The target is a Trm112 family protein from Nitrososphaerota, and the sequence shown may be one domain of it. The binding site centres on a short helix near its N-terminus and the neighbouring loops.

Target sequence: MNKKMIDMLVCPIDKQFPLELHEVKSKQEAILEGVLFCSKCSRFYPIIEEIPIMLPDELRDKKQDMDFLEKNKQKLPQKIIKDAKPWHL

Our starting binder is an antibody Fv: VH: EVQLQQSGAELARPGASVKLSCKASGYTFTNALIQWVKQRPGQGLEWIGAINPAYGVTRYIQNFKGKATLTADKSSSTAYMQLSSLASEDSAVYYCARINYYDDGFYADYWGQGTSVTVSS VL: DIVMTQSPASLSMAIGEKVTIRCITSTDISKDLNWYQQKPGEPPKLLISEATKLQPGVPSRFSSSGYGTDFVFTIENMLSEDVADYYCLQDKTIPFTFGGGTKLEIK

Backbone model:
Amino acid sequence: MNKKMIDMLVCPIDKQFPLELHEVKSKQEAILEGVLFCSKCSRFYPIIEEIPIMLPDELRDKKQDMDFLEKNKQKLPQKIIKDAKPWHL
Amino acid sequence: EVQLQQSGAELARPGASVKLSCKASGYTFTNALIQWVKQRPGQGLEWIGAINPAYGVTRYIQNFKGKATLTADKSSSTAYMQLSSLASEDSAVYYCARINYYDDGFYADYWGQGTSVTVSS
Amino acid sequence: DIVMTQSPASLSMAIGEKVTIRCITSTDISKDLNWYQQKPGEPPKLLISEATKLQPGVPSRFSSSGYGTDFVFTIENMLSEDVADYYCLQDKTIPFTFGGGTKLEIK
Repeated sequence: MNKKMIDMLVCPIDKQFPLELHEVKSKQEAILEGVLFCSKCSRFYPIIEEIPIMLPDELRDKKQDMDFLEKNKQKLPQKIIKDAKPWHL
Repeated sequence: EVQLQQSGAELARPGASVKLSCKASGYTFTNALIQWVKQRPGQGLEWIGAINPAYGVTRYIQNFKGKATLTADKSSSTAYMQLSSLASEDSAVYYCARINYYDDGFYADYWGQGTSVTVSS
Repeated sequence: DIVMTQSPASLSMAIGEKVTIRCITSTDISKDLNWYQQKPGEPPKLLISEATKLQPGVPSRFSSSGYGTDFVFTIENMLSEDVADYYCLQDKTIPFTFGGGTKLEIK
């Protein structure tokens, strides 16, 4: 995902803008891994292989999301790792 | 192959509205942005705004707020621009273009052929 | 909004000469500048993205350099097919903004 996309994204649940962008792995302006975080509902949306996974809770893959959080727990804020929705570590 | 097919030329009276279409094919419509650009005869390019078809998010340059309204229909893979309260300065060619954001880039890679709008009394 | 000052507004060059077009921005846009070519009756065509990245199929006689606020577009060895209008565009911040354009003609 190019980081300029942040200006064209809203939370898919509550339409909150802007979303917080937390980069984990980037190459120049391309974000390979990271998190889009909604400050209104506290949901996180992982970016995996440049693809933001911006889906409603019922379409999310819990195992994939939990593995992502575990892999990146040293690089992400505690409000995401310990407190985010739909699930956290 | 990616294509953007724009609607045909429009002739309108002052104060009317027109709705231009931009039908996308050859890619997943919700995976790119659509921007719109104005060019008056013999003049330069003016950026109007953009839409994210996935969520309906729109952004406009100040001069086109209230003038242009961008929408998208996911079921038909078509972006629209409505121009309201038409005046002679709205006579122009209007282009739609796709902005790719999944590669290491953020630029308009494919353009429609343009739609001519003529406003006359 | 970011103001793009493009110069010159028009330019007449002989075949084989070097073309130079400049774009100056009102604020630091890092490398977020694109160059477009537009021939009569055609939509704009992207030549260069990210200030220096030549698009596939664009001849190597086209190049661009710059970072921040001062950008230069160059055509080495102008050809008759290079007669067109040229525009810079910043894509650092929405709303995007175009330069005023440069009309390139054969002398």

Binder residues carry the label VH or VL, and unlabelled residues belong to the target. Numbering runs sequentially along each chain, without an antibody numbering scheme. All structures and binding outcomes here are computed, so experiments might tell a different story.

At the start, VH L33 rests on the helix residues M5 and M8. VH N52, VH V57, VH R59 and VL I94 also surround M8, while VH Y55 meets L9 and M54. The CDR-H3 loop lies along N2, K4 and M5, and both VL D32 and VL D91 form salt bridges with K4. This design is our first lead.

## VH L33Y with VL D32E

Problem: How do VH L33Y and VL D32E together change affinity for the target?

Solution: They are predicted to lower it sharply. The CDR-H1 leucine sits against M5 and M8, and the CDR-L1 aspartate pairs with K4. The variant cannot be placed reliably, so its contacts are unknown. Either larger side chain might crowd the helix, but we cannot separate their effects.

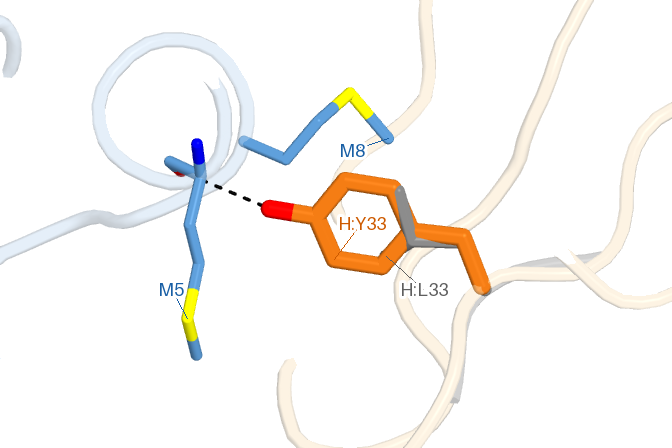
VH L33Y beside target M5 and M8, with the old side chain gray, the new one orange and target residues blue. These views use one predicted model apiece and draw its polar contacts as dashes; some don't hold up in repeat predictions, and the text doesn't count them.

## VH R59Y with VH G105N

Problem: We need a binder at least as good as the current lead. Does VH R59Y with VH G105N clear that bar?

Solution: No, its predicted binding falls far short. The CDR-H2 arginine touches M8 and hydrogen-bonds to the D7 backbone, while the CDR-H3 glycine bonds to N2 through its own backbone. No dependable structure emerges for the variant, and either mutation could be responsible.

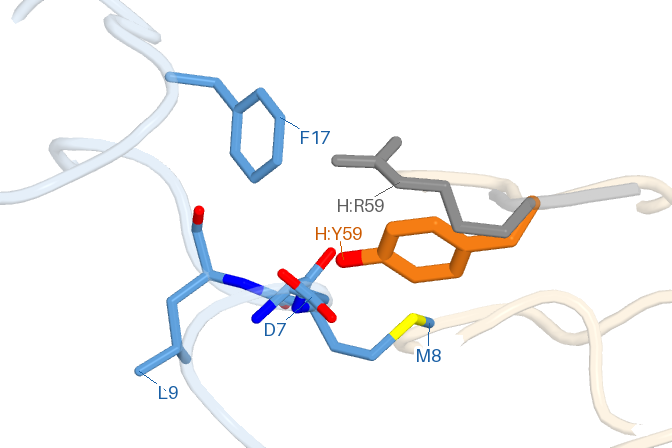
VH R59Y, overlaid on the earlier design's pose, with target D7, M8, L9 and F17.

## VH R59G

Problem: Would you say that VH R59G alone makes this a weaker binder?

Solution: Yes, it is predicted to be weaker. Glycine has no side chain to reach D7 or cover M8, and it makes a backbone more flexible. Either could matter, though the variant's position on the target is too uncertain to tell.

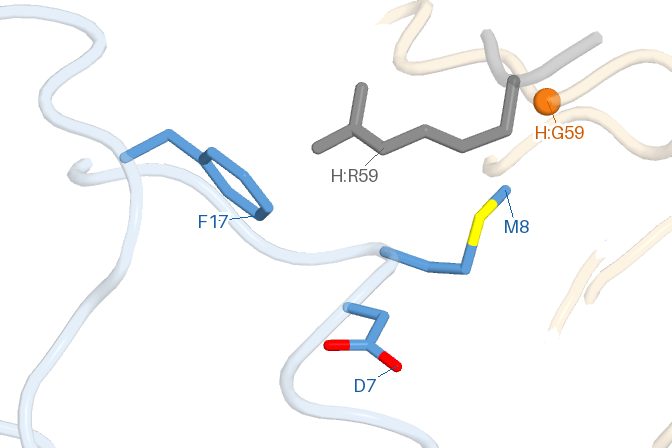
VH R59G with target D7, M8 and F17.

## VH F106L

Problem: How does VH F106L look for binding?

Solution: Unremarkable, with computed binding about the same. This CDR-H3 phenylalanine lies against N2, K4 and M5, and leucine keeps all but M5. The backbone hydrogen bond from VH G105 to N2 gives way to one from VH D103. An aromatic ring seems dispensable here, but the current lead keeps it.

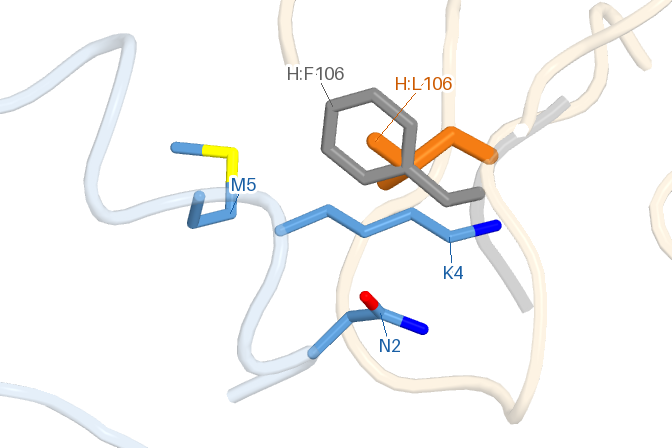
VH F106L with target N2, K4 and M5.

## VH F106K

Problem: What does VH F106K do to affinity?

Solution: Predicted affinity drops steeply, and no trustworthy pose remains. Where phenylalanine and leucine are both nonpolar, lysine would bring a positive charge beside K4 and the oily side chain of M5. Repulsion, or the cost of burying that charge, is a plausible cause.

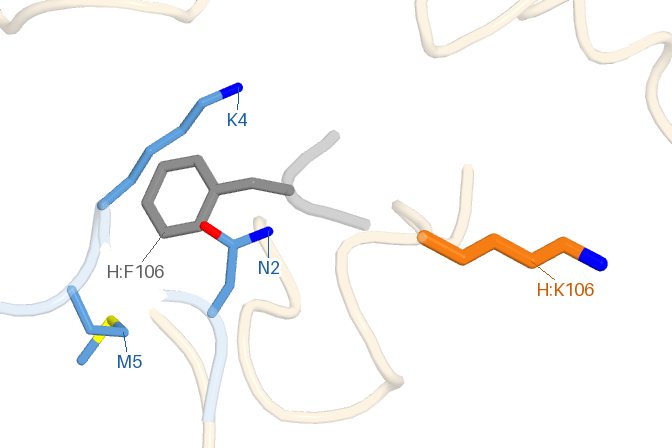
VH F106K, overlaid on the earlier design's pose, with target N2, K4 and M5.

## VH R59V with VL K92R

Problem: Does the variant with VH R59V and VL K92R at least match the current lead?

Solution: No, it is expected to bind far less well. Valine is probably too short to reach D7 and M8 as VH R59 does, while VL K92, in CDR-L3, only grazes K4. With paired mutations and an unresolved complex, we cannot assign the loss.

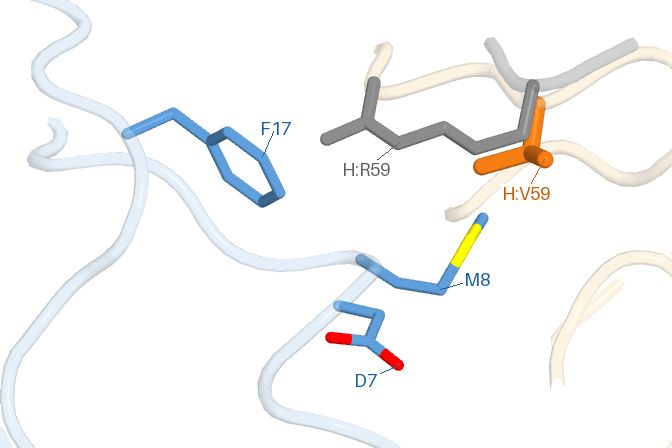
VH R59V with target D7, M8 and F17.

## VL I94P

Problem: Can you tell whether VL I94P weakens the binder?

Solution: It does, in the prediction. The isoleucine gives CDR-L3 a hydrophobic contact with M8. Proline has less reach and constrains the backbone, so it may spoil that fit, although we have no reliable view of its contacts.

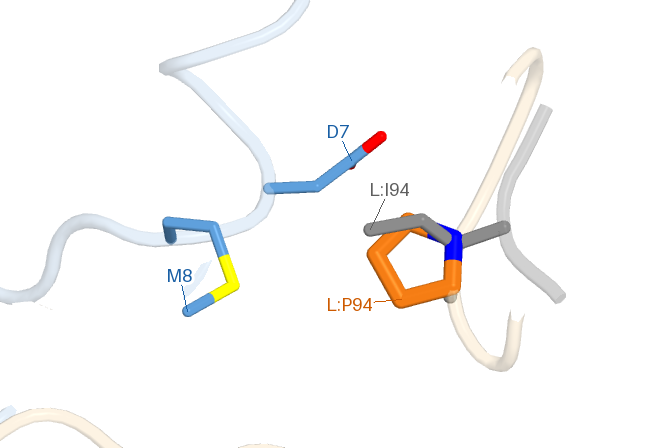
VL I94P with target D7 and M8.

## VH F106S with VL K92Y

Problem: How do VH F106S and VL K92Y look as a pair?

Solution: Very poor, as modelled binding deteriorates greatly. Serine removes most of the surface that meets N2, K4 and M5, and tyrosine adds bulk near K4. Neither mutation is isolated here, and the variant settles into no convincing arrangement. Our starting design remains the current lead.

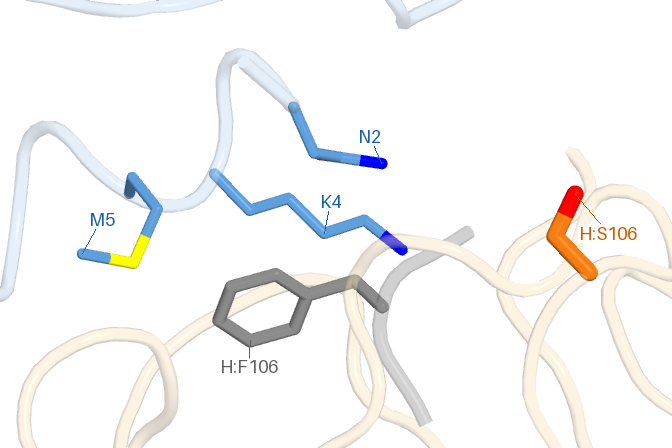
VH F106S, overlaid on the earlier design's pose, with target N2, K4 and M5.

## VH Y101N

Problem: How does VH Y101N change affinity for the target?

Solution: It is predicted to raise it. Asparagine keeps this CDR-H3 position's backbone-to-backbone hydrogen bond with N2 and its contact with M5. Nearby, the backbone of VH D104 gains a hydrogen bond to N2, suggesting that the smaller residue lets the loop settle better. We carry VH Y101N forward.

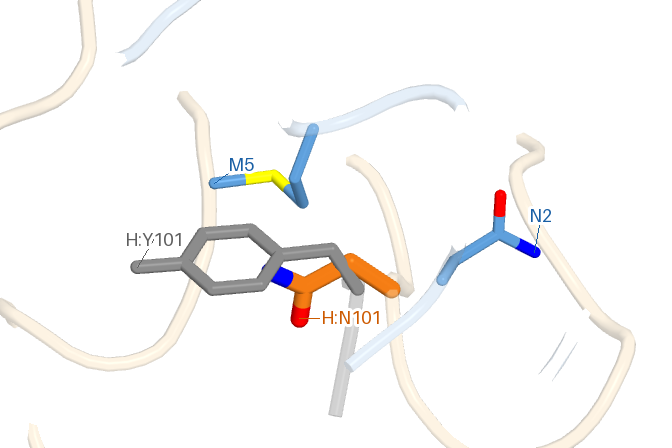
VH Y101N with target N2 and M5.

## VH L33Y

Problem: We need to equal or beat the current lead. Does VH L33Y alone manage that?

Solution: No, its computed binding misses by a wide margin, and its placement is uncertain. This time the mutation is isolated, so we can attribute the loss to it. The space against M5 and M8 probably accommodates leucine but not a long, rigid phenol.

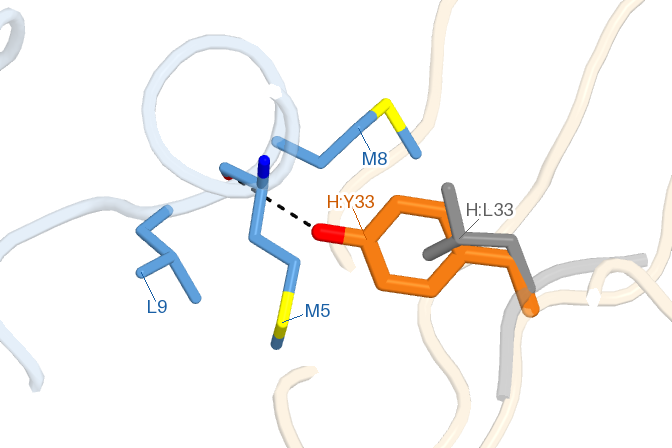
VH L33Y with target M5, M8 and L9.

## VH D103P

Problem: Might VH D103P make this a weaker binder?

Solution: Yes, weaker binding is expected. The aspartate sits near the like charge of E50, whereas proline is neutral and hardly meets it. However, the backbone hydrogen bonds from VH N101 and VH D104 to N2 disappear, as does the contact of VH D104 with Q28. Reshaping CDR-H3 apparently costs more than relieving the repulsion gains.

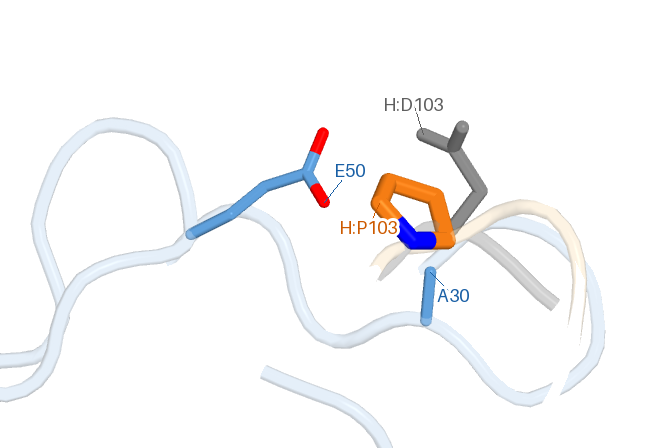
VH D103P with target A30 and E50.

## VH N31R with VH Y55Q

Problem: What is the outlook for binding with VH N31R and VH Y55Q?

Solution: Very promising, with a large predicted improvement. In CDR-H1, arginine reaches target I51, where asparagine has no lasting contact. In CDR-H2, glutamine trades tyrosine's contacts with L9 and M54 for contact with V10 and a hydrogen bond to its backbone. Either or both could supply the gain, and both join the current lead.

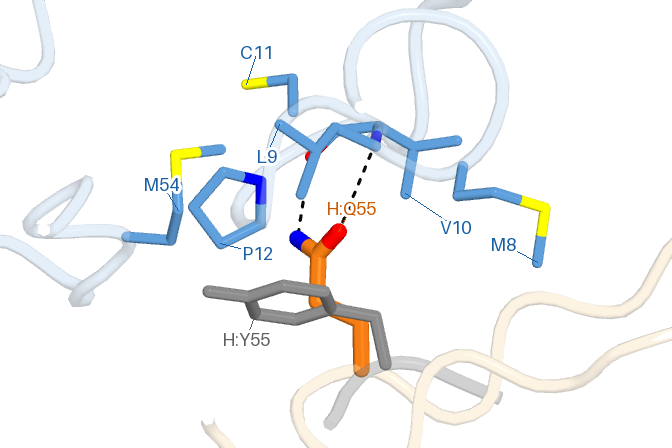
VH Y55Q with target M8, L9, V10, C11, P12 and M54.

## VH R59K

Problem: Is the VH R59K variant at least as good as the current lead?

Solution: Yes, it roughly matches it in modelled binding. Lysine stays against M8 but loses the hydrogen bond to the D7 backbone. Given the glycine result, a long side chain covering M8 seems to matter more than that bond. The current lead retains arginine.

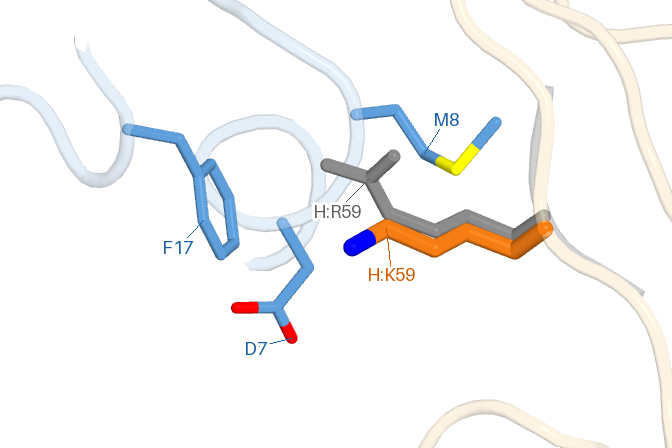
VH R59K with target D7, M8 and F17.

## VH I51V

Problem: Would you expect VH I51V to weaken binding?

Solution: The prediction is no weaker, just about equivalent. Both side chains merely brush M8 from CDR-H2. The backbone hydrogen bond from VH D104 to N2 is lost without evident cost, which cautions us against crediting it alone for the VH Y101N gain. Isoleucine stays.

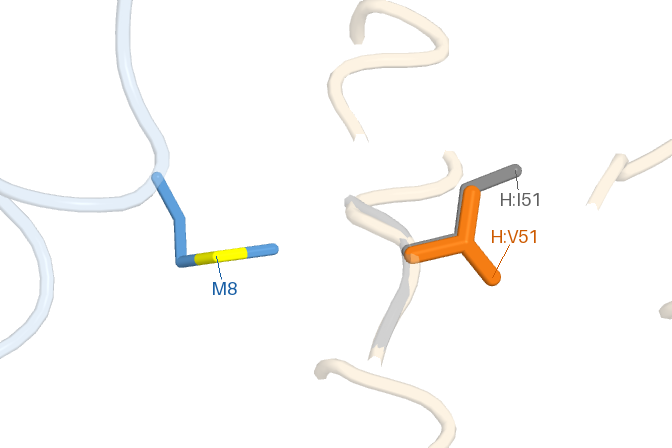
VH I51V with target M8.

## VH V57F

Problem: How does VH V57F look for binding?

Solution: Promising, as predicted binding improves. Valine at this CDR-H2 position touches M8 and V10, and phenylalanine extends that coverage to L9 and F17. Covering more of this hydrophobic patch likely explains the gain, even though VH D104 and VH G105 lose their backbone hydrogen bonds to N2. VH D103 also no longer sits close to the like charge of E50. We carry VH V57F forward.

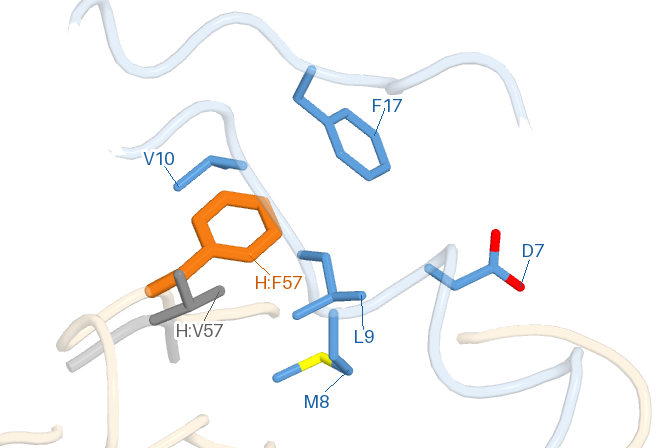
VH V57F with target D7, M8, L9, V10 and F17.

## VL I94A

Problem: What happens to affinity with VL I94A?

Solution: It is expected to fall. In the current lead, isoleucine rests against D7 and M8. Alanine gives up that packing and bonds to D7 through its backbone. VL K31 gains contact with E29, but VL D91 loses its backbone hydrogen bond to K4. As with proline, a smaller side chain seems to serve this position poorly.

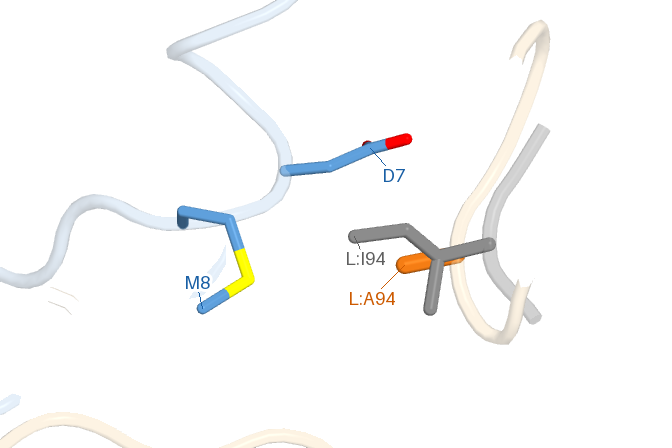
VL I94A with target D7 and M8.

## VH F57R

Problem: Does VH F57R clear the bar set by the current lead?

Solution: No, predicted binding falls far below it. Arginine still touches M8, L9, V10 and F17, and adds a hydrogen bond to the D7 backbone. Elsewhere, VH R59 loses contact with F17, VH D104 meets Q28, and VH D103 gains a backbone hydrogen bond to E50 while nearing its like charge.

These contacts alone do not explain so large a loss. It may be costly to strip water from a charge over a hydrophobic patch, especially near the positive VH R59.

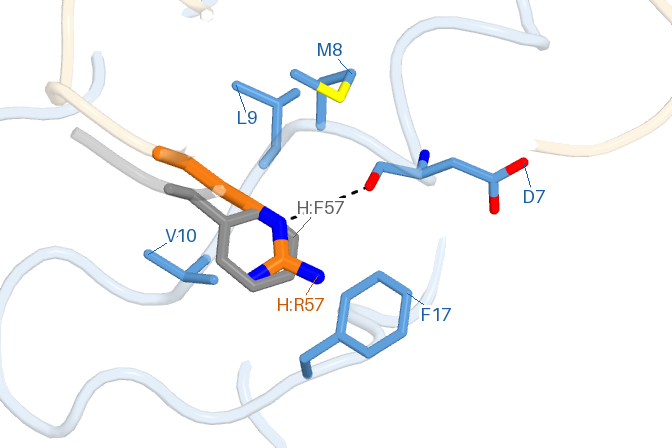
VH F57R with target D7, M8, L9, V10 and F17.

## VH N52I with VH F106Y

Problem: Do you think VH N52I and VH F106Y together give a weaker binder?

Solution: Yes, a much weaker one by prediction. Isoleucine touches M5, M8 and L9 but cannot make asparagine's hydrogen bond to the M8 backbone. VH Q55 loses its bond to V10 while gaining contact with M54, and VH F57 loses F17. Tyrosine keeps phenylalanine's contacts with N2, K4 and M5. That points toward a disturbed CDR-H2, though neither mutation is tested alone.

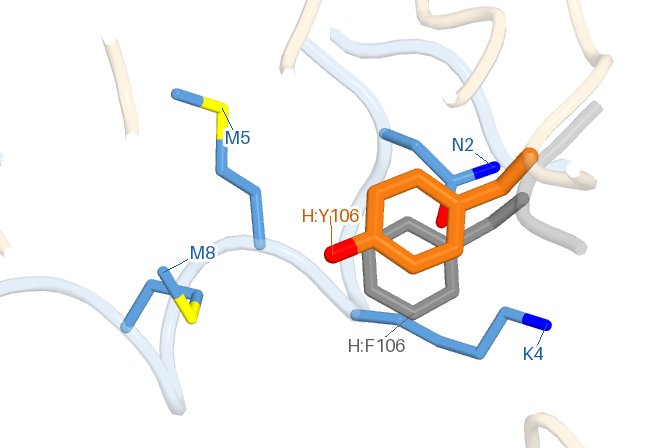
VH F106Y with target N2, K4, M5 and M8.

## What the target wants

The best design overall carries VH N31R, VH Y55Q, VH V57F and VH Y101N, with VL unchanged. Its interface is modelled with confidence, and it is predicted to bind far better than the starting design.

Final sequence: VH: EVQLQQSGAELARPGASVKLSCKASGYTFTRALIQWVKQRPGQGLEWIGAINPAQGFTRYIQNFKGKATLTADKSSSTAYMQLSSLASEDSAVYYCARINNYDDGFYADYWGQGTSVTVSS VL: DIVMTQSPASLSMAIGEKVTIRCITSTDISKDLNWYQQKPGEPPKLLISEATKLQPGVPSRFSSSGYGTDFVFTIENMLSEDVADYYCLQDKTIPFTFGGGTKLEIK

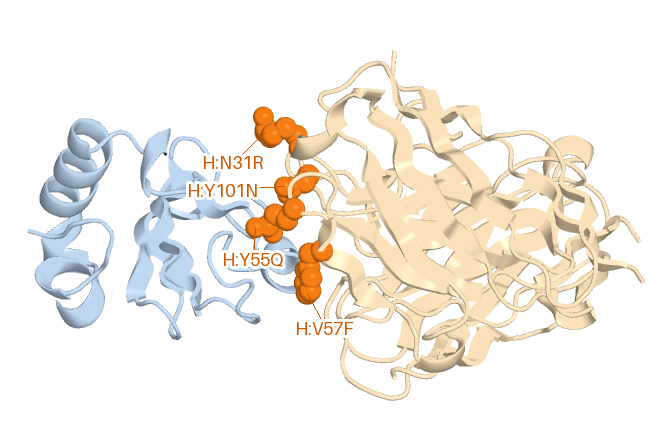
The whole final complex, with the target pale blue, the binder pale orange and side chains that differ from the start as orange spheres.

The predictions favor fitted hydrophobic cover over M5, M8 and the adjoining L9, V10 and F17. That means leucine at VH 33, phenylalanine at VH 57 and isoleucine at VL 94. VH 106 accepts phenylalanine or leucine, and VH 59 suits a long side chain, arginine or lysine, lying against M8.

Around that patch, they favor polar groups that meet the target's backbone, with VH N52 bonding to M8 and VH Q55 to V10. The glutamine's benefit is seen only together with VH R31, which reaches target I51. Asparagine is preferred to tyrosine at VH 101, beside N2. VL D32 and VL D91 keep their salt bridges with K4, though neither is varied alone.

The predictions argue against positive charge at VH 57 or VH 106, tyrosine at VH 33, glycine at VH 59, proline at VH 103, and proline or alanine at VL 94. An added hydrogen bond does not by itself improve predicted binding, so each side chain should also suit the surface it covers.